# Mutating a minibinder against UDP-glucuronosyltransferase

The target is UDP-glucuronosyltransferase from Percomorphaceae.

Target sequence: MDFTLEFPRPITPNVVLGDLESWVSGEHGFVVFTLGTMVSDLPEETTSVFLEAFRQIPQKVIWRYTGQVPDSFPENVKLMKWVPQNDLLAHPGARAFITHAGSHGLFEGLCHAVPMVMMPFLGDQADNAVRLASRGAGVVLDIFRHHYRGLLQGLNEVINDTR

Starting binder sequence: SEERRLRLKSALQQIGAKLLFENPEIKSSEEFISKLKDQILDAYENNPNFKDFSKEEVEEIEKEVIKLFKKVLPYFFP

The two are predicted to dock like this:
Amino acid sequence: MDFTLEFPRPITPNVVLGDLESWVSGEHGFVVFTLGTMVSDLPEETTSVFLEAFRQIPQKVIWRYTGQVPDSFPENVKLMKWVPQNDLLAHPGARAFITHAGSHGLFEGLCHAVPMVMMPFLGDQADNAVRLASRGAGVVLDIFRHHYRGLLQGLNEVINDTR
Amino acid sequence: SEERRLRLKSALQQIGAKLLFENPEIKSSEEFISKLKDQILDAYENNPNFKDFSKEEVEEIEKEVIKLFKKVLPYFFP
């Protein structure tokens, strides 16, 4: 048993969606984007790659973001320091989940059957991400090796490929 | 009480997620469920973070968590 296991904070109750419900209720649905704590540590050019891909999809994007807010970003993107991830993934409008493939995130994505764009860090969860992609749970992308077109293609594949 | 219940559920889900995603040697849903029950019992008996929960509470939430994992297990054991 791992003695360092700490009790996690409560998963957000369904009643907390509040004002966020109106934001996510559009006809094209939405994408949840959380990469653990590393999003605020990413280079500006990597952040720009994400924003450019998001500008080109009709879905709303809820991005857990703790870094410096850019001067401008696409109007379909909502930056939040904290995201009610489980409640959003349970919502019928959820079209994709972009995740670093941590165990808890993968569990939640699979539980709610939300297709995933998985961006595992080297030597972390890559084997599980590849295995889940082979079973139709999503696609695997390398967070540090993308032009925005690669991310856009991955998003379009998981959102629009209903096979 | 509702917050307390959600905290316990989340803790048991975390145990199960770590077990499933970090142990590729597990070969079946039945093996996974057996090992999950063993790890939950071990946490109840040995992890100080569980000291404020009764065995009955843990067993009730364990049943709920196993139901959730049954939705996930087909991605690993077709």

All structures and effects on binding here are computed rather than measured, reflecting how a structure prediction model judges the interface.

## The end of binder helix 1

Round 1. What does F21M do to the starting binder, which serves as the parent sequence until a variant improves on it?

Result: The variant is predicted to bind worse. Binder Phe21 rests against target Ser103, Leu106, Phe107 and Asn128, and its backbone hydrogen-bonds to Asn128. The variant cannot be placed reliably, but flexible methionine probably fills this largely hydrophobic patch less well than a flat ring.

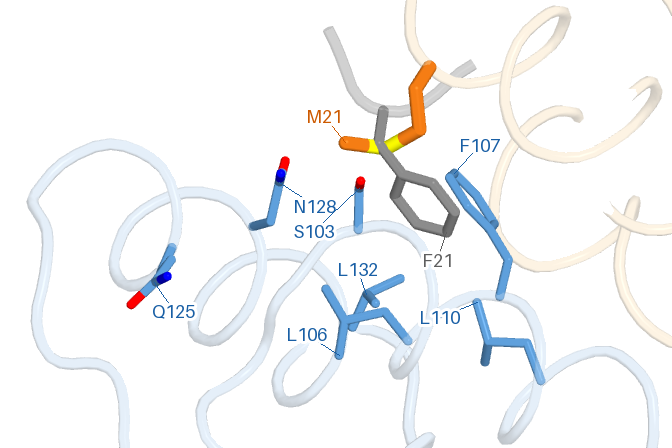
F21M near target Leu106, Phe107 and Asn128, with the old side chain gray, the new one orange and target residues blue. Each close-up shows one of several predicted models, with close polar atoms joined by dashes; the description keeps to bonds found in a majority of the models.

Round 2. How does F21I fare at the same position?

Result: It comes out far behind the parent sequence in the prediction, again with uncertain placement. Isoleucine is shorter than phenylalanine and branches near the backbone, so it may miss target Leu106 and Phe107. Both replacements are hydrophobic, which suggests that shape matters here too.

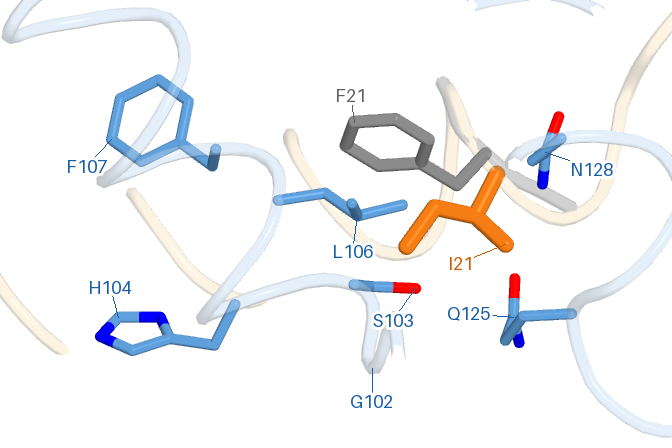
F21I overlaid on the parent pose, near target Ser103, Leu106 and Phe107.

## Binder helices 2 and 3 and their connecting loop

Round 3. What happens with D42E and Y75H together?

Result: The predicted effect is negative. Binder Asp42, in helix 2, touches target Met1. Binder Tyr75, in helix 3, lies against target Leu110, Leu132 and Ala137, with a backbone hydrogen bond to Arg135. Smaller, more polar histidine may suit those leucines poorly, but no dependable structure emerges and neither mutation is tested alone.

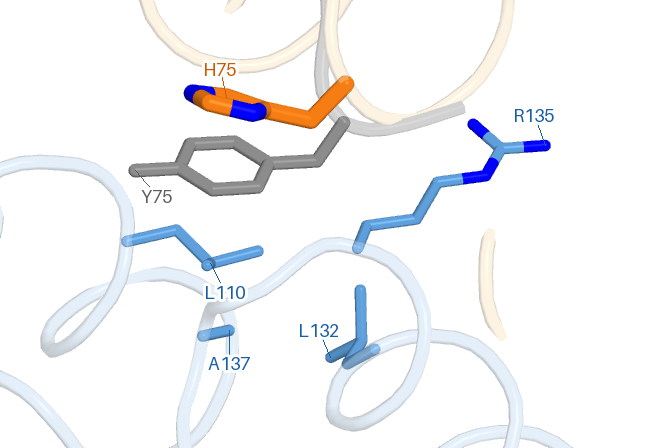
Y75H overlaid on the parent pose, near target Leu110, Leu132 and Arg135.

Round 4. What about D42Y with N49L?

Result: This pair is expected to be a much weaker binder, and its contacts are uncertain. In the binder's loop, Asn49 hydrogen-bonds to the backbone of target Leu5 and touches Phe7. A leucine side chain cannot make that bond, though a bulky tyrosine near target Met1 could also contribute.

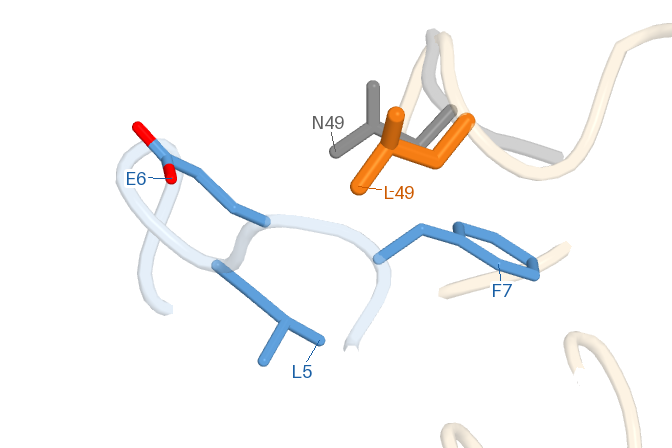
N49L overlaid on the parent pose, near target Leu5, Glu6 and Phe7.

Round 5. Does K71R, in helix 3, make a difference?

Result: The variant is predicted to bind more weakly. Binder Lys71 only grazes target Cys111, and arginine keeps the positive charge. With no trustworthy model of the variant, the contacts do not explain this result.

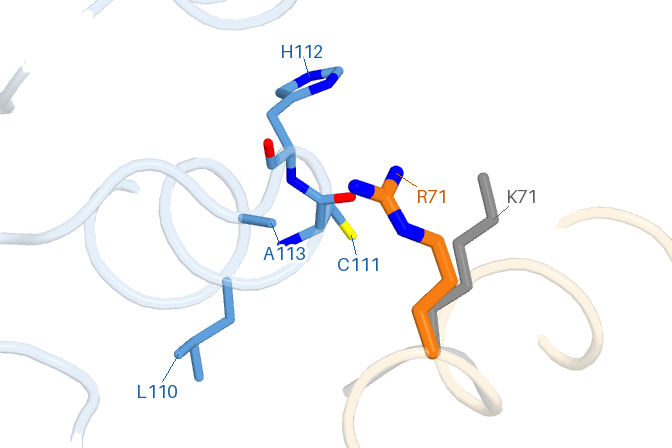
K71R overlaid on the parent pose, near target Cys111 and His112.

## Along the target's N-terminal loop

Round 6. How does the binder respond to R7Y and F53T?

Result: It falls far behind in the prediction, with no clear docking position. Binder Arg7, in helix 1, contacts target Phe7 and Pro10, while Phe53 in the binder's loop also meets Phe7. A rigid tyrosine and a small threonine could each disturb the packing around that target ring.

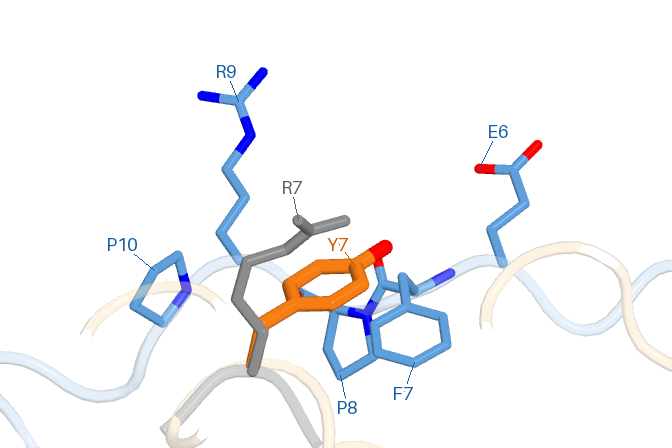
R7Y overlaid on the parent pose, near target Phe7 and Pro10.

Round 7. What follows from N47F in the binder's loop?

Result: The predicted effect is strongly negative. Binder Asn47 merely brushes target Met1, Asp2 and Leu5, too little contact to explain the drop. Phenylalanine might crowd the target or reshape the loop, but its placement is unresolved.

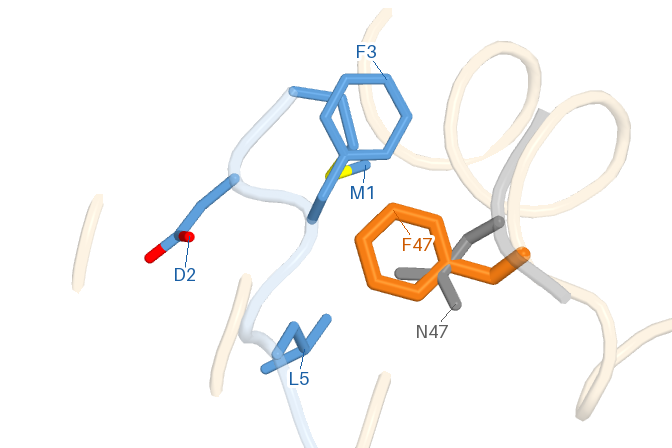
N47F overlaid on the parent pose, near target Met1, Asp2 and Leu5.

Round 8. What does S10F do in helix 1?

Result: This variant is expected to be a weaker binder. Binder Ser10 sits against target Pro8. The new contacts are uncertain, but there may be too little room for a large ring between helix and loop.

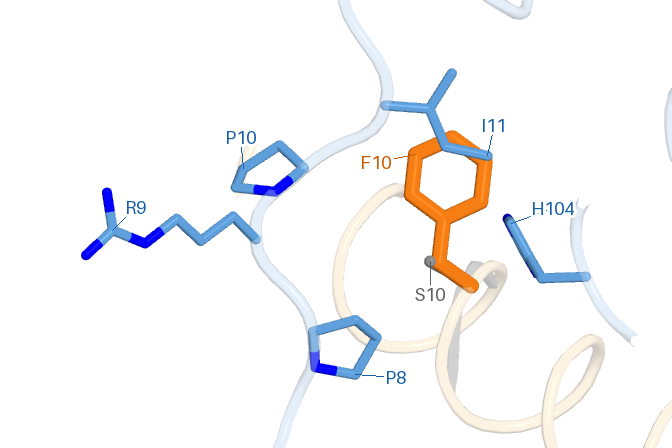
S10F overlaid on the parent pose, near target Pro8, Pro10 and Ile11.

Round 9. How do E3R and R7K fare together?

Result: They are predicted to make the design bind far worse, and no reliable arrangement emerges. Binder Glu3 and Arg7 both lean on target Pro10, with Arg7 also reaching target Phe7. Reversing the charge at position 3 or losing arginine's flat tip at position 7 could be responsible.

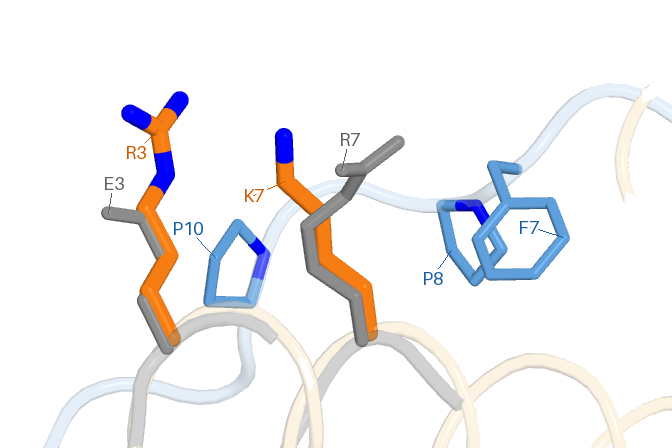
E3R and R7K overlaid on the parent pose, near target Phe7, Pro8 and Pro10.

Round 10. What is the effect of I15Y with N49H?

Result: The pair is predicted to bind much more weakly. Binder Ile15, in helix 1, touches target Leu5, whose backbone hydrogen-bonds with binder Asn49. Larger rings may disrupt either interaction, though the variant's structure is too uncertain to tell.

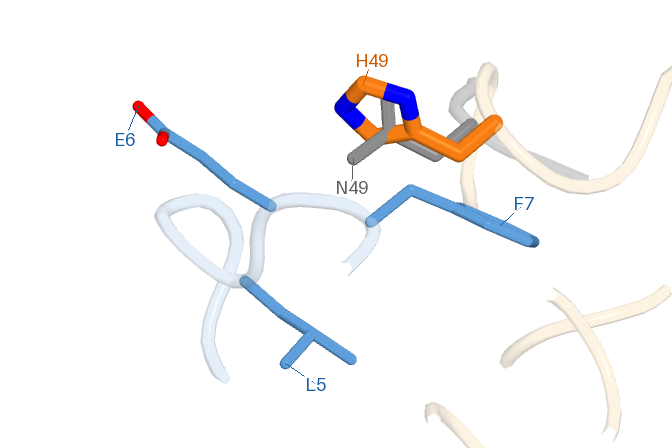
N49H overlaid on the parent pose, near target Leu5 and Phe7.

Round 11. Where do A11L and Y75L leave the design?

Result: It comes out far behind in the prediction, so the starting binder remains the parent sequence. Binder Ala11 lies against target Phe7, where leucine may be too large. At binder position 75, leucine may cover target Leu110 and Leu132 less fully than tyrosine. The variant has no dependable pose, and the two effects cannot be separated.

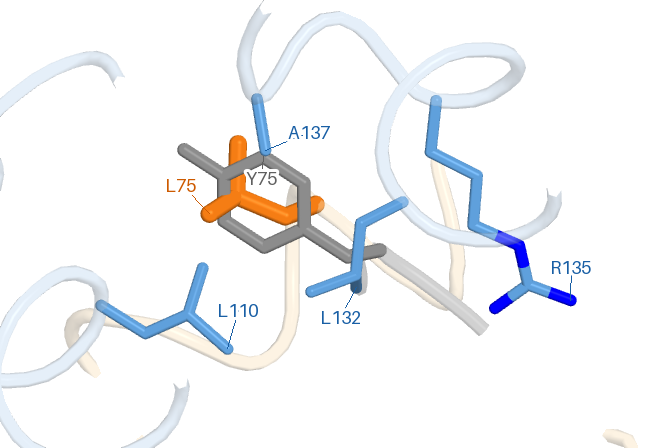
Y75L near target Leu110, Leu132, Arg135 and Ala137.

## The middle of binder helix 1

Round 12. What happens with Q13E and Q14N?

Result: The variant is predicted to bind far more tightly and becomes the parent sequence. Binder Gln13 contacts target Phe107, whereas Glu13 lies against target Ile11 and hydrogen-bonds to its backbone. Binder position 14 moves from target Leu5 to Pro8.

The whole binder shifts. Its Lys9 gains a hydrogen bond to target Thr12, and its Ser10 bonds to the backbone of target Pro8 and touches Pro10. In exchange, binder Ile15 leaves target Leu5, binder Ala17 leaves target Ser103, and binder Phe21 loses its backbone bond to target Asn128. A carboxylate suits an exposed backbone NH, so better anchoring of the target loop is a plausible explanation, but the credit belongs to the pair.

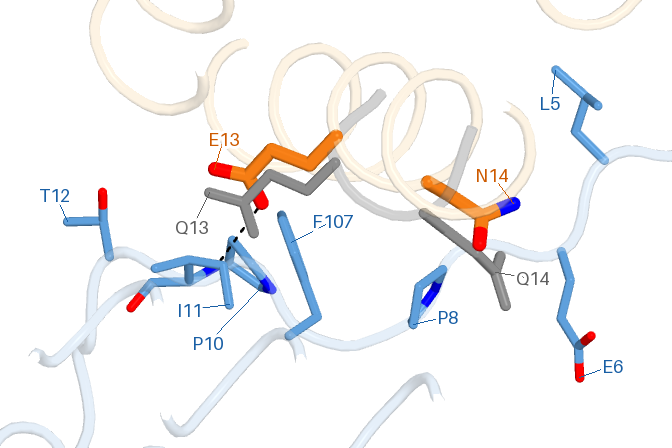
Q13E and Q14N near target Leu5, Pro8, Ile11 and Phe107.

Round 13. How does A11G affect this parent sequence?

Result: Predicted binding is essentially unchanged, and alanine stays. Binder Gly11 lacks the methyl group that touches target Phe7 and makes no lasting contact. Binder Asn14 now meets that ring, which may compensate.

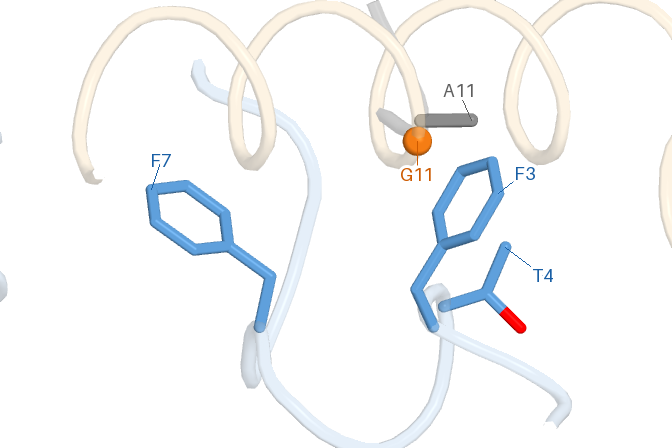
A11G near target Phe3, Thr4 and Phe7.

Round 14. What comes of combining S10G and F53Y?

Result: The pair comes out ahead in the prediction, and both mutations are carried forward. Binder Gly10 gives up serine's hydrogen bond and only skims target Pro8 and Pro10, while binder Lys9 and Glu13 gain contact with Pro10. Removing the side chain may let the helix settle closer, consistent with the setback from phenylalanine here. In the shifted pose, neither Phe53 nor Tyr53 of the binder holds a target contact, though an indirect contribution remains possible.

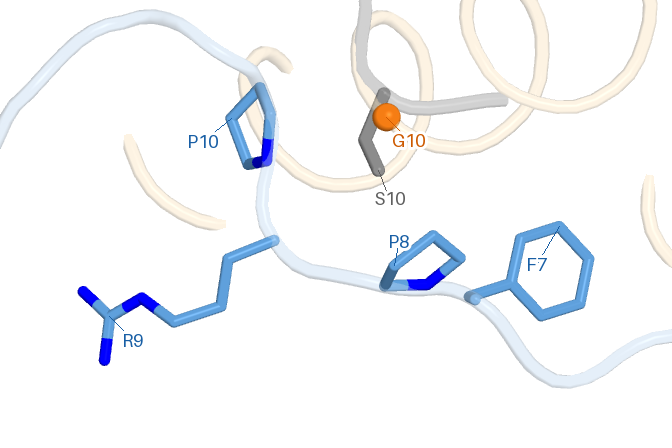
S10G near target Pro8 and Pro10.

Round 15. What does A17Q change?

Result: The predicted effect is positive, and the mutation is kept. Binder Ala17 touches target Phe107. Gln17 retains that contact and also reaches target His104, packing against it and forming a hydrogen bond. Its length and polar amide seem suited to this mixed aromatic and polar surface. Binder Leu6 also gains contact with target Thr12.

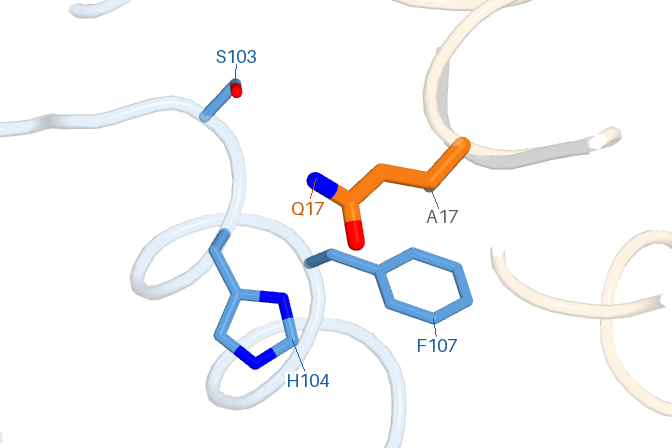
A17Q near target Ser103, His104 and Phe107.

## The whole interface

The best design carries S10G, Q13E, Q14N, A17Q and F53Y. It is predicted to bind far better than the starting binder, with a confidently modelled interface.

Final binder sequence: SEERRLRLKGALENIGQKLLFENPEIKSSEEFISKLKDQILDAYENNPNFKDYSKEEVEEIEKEVIKLFKKVLPYFFP

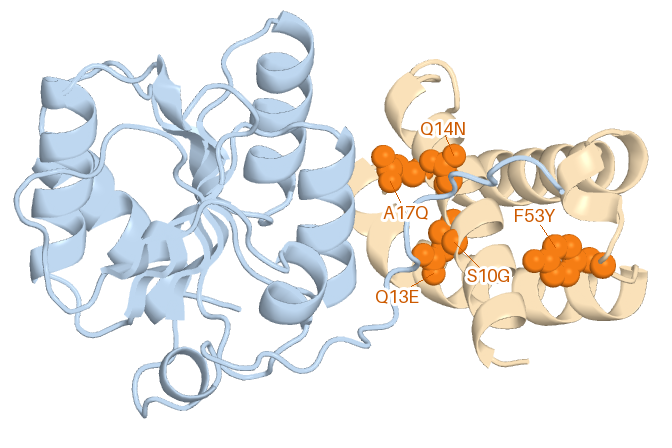
The final complex, with the target pale blue, the binder pale orange and side chains that differ from the start as orange spheres.

Along the target's N-terminal loop, the predictions favor close packing with hydrogen bonds. Binder Glu13, introduced with Asn14, bonds to the backbone of target Ile11, and binder Lys9 bonds to target Thr12. Small residues appear to suit binder positions 10 and 11.

On the target's helices, they favor a long polar side chain at binder position 17 for target His104, and an aromatic ring at 21 for target Leu106 and Phe107. Binder Leu68, Phe69, Val72, Tyr75 and Phe76 form a hydrophobic face over target Phe107, Leu110, Cys111 and Leu132, while the nearby binder backbone hydrogen-bonds to target Arg135.

In the starting binder, the predictions disfavor methionine or isoleucine at 21, phenylalanine at 10 or 47, and arginine at 71. Replacing binder Arg7, Asp42, Asn49 or Tyr75 also looks risky, although that evidence comes only from paired mutations.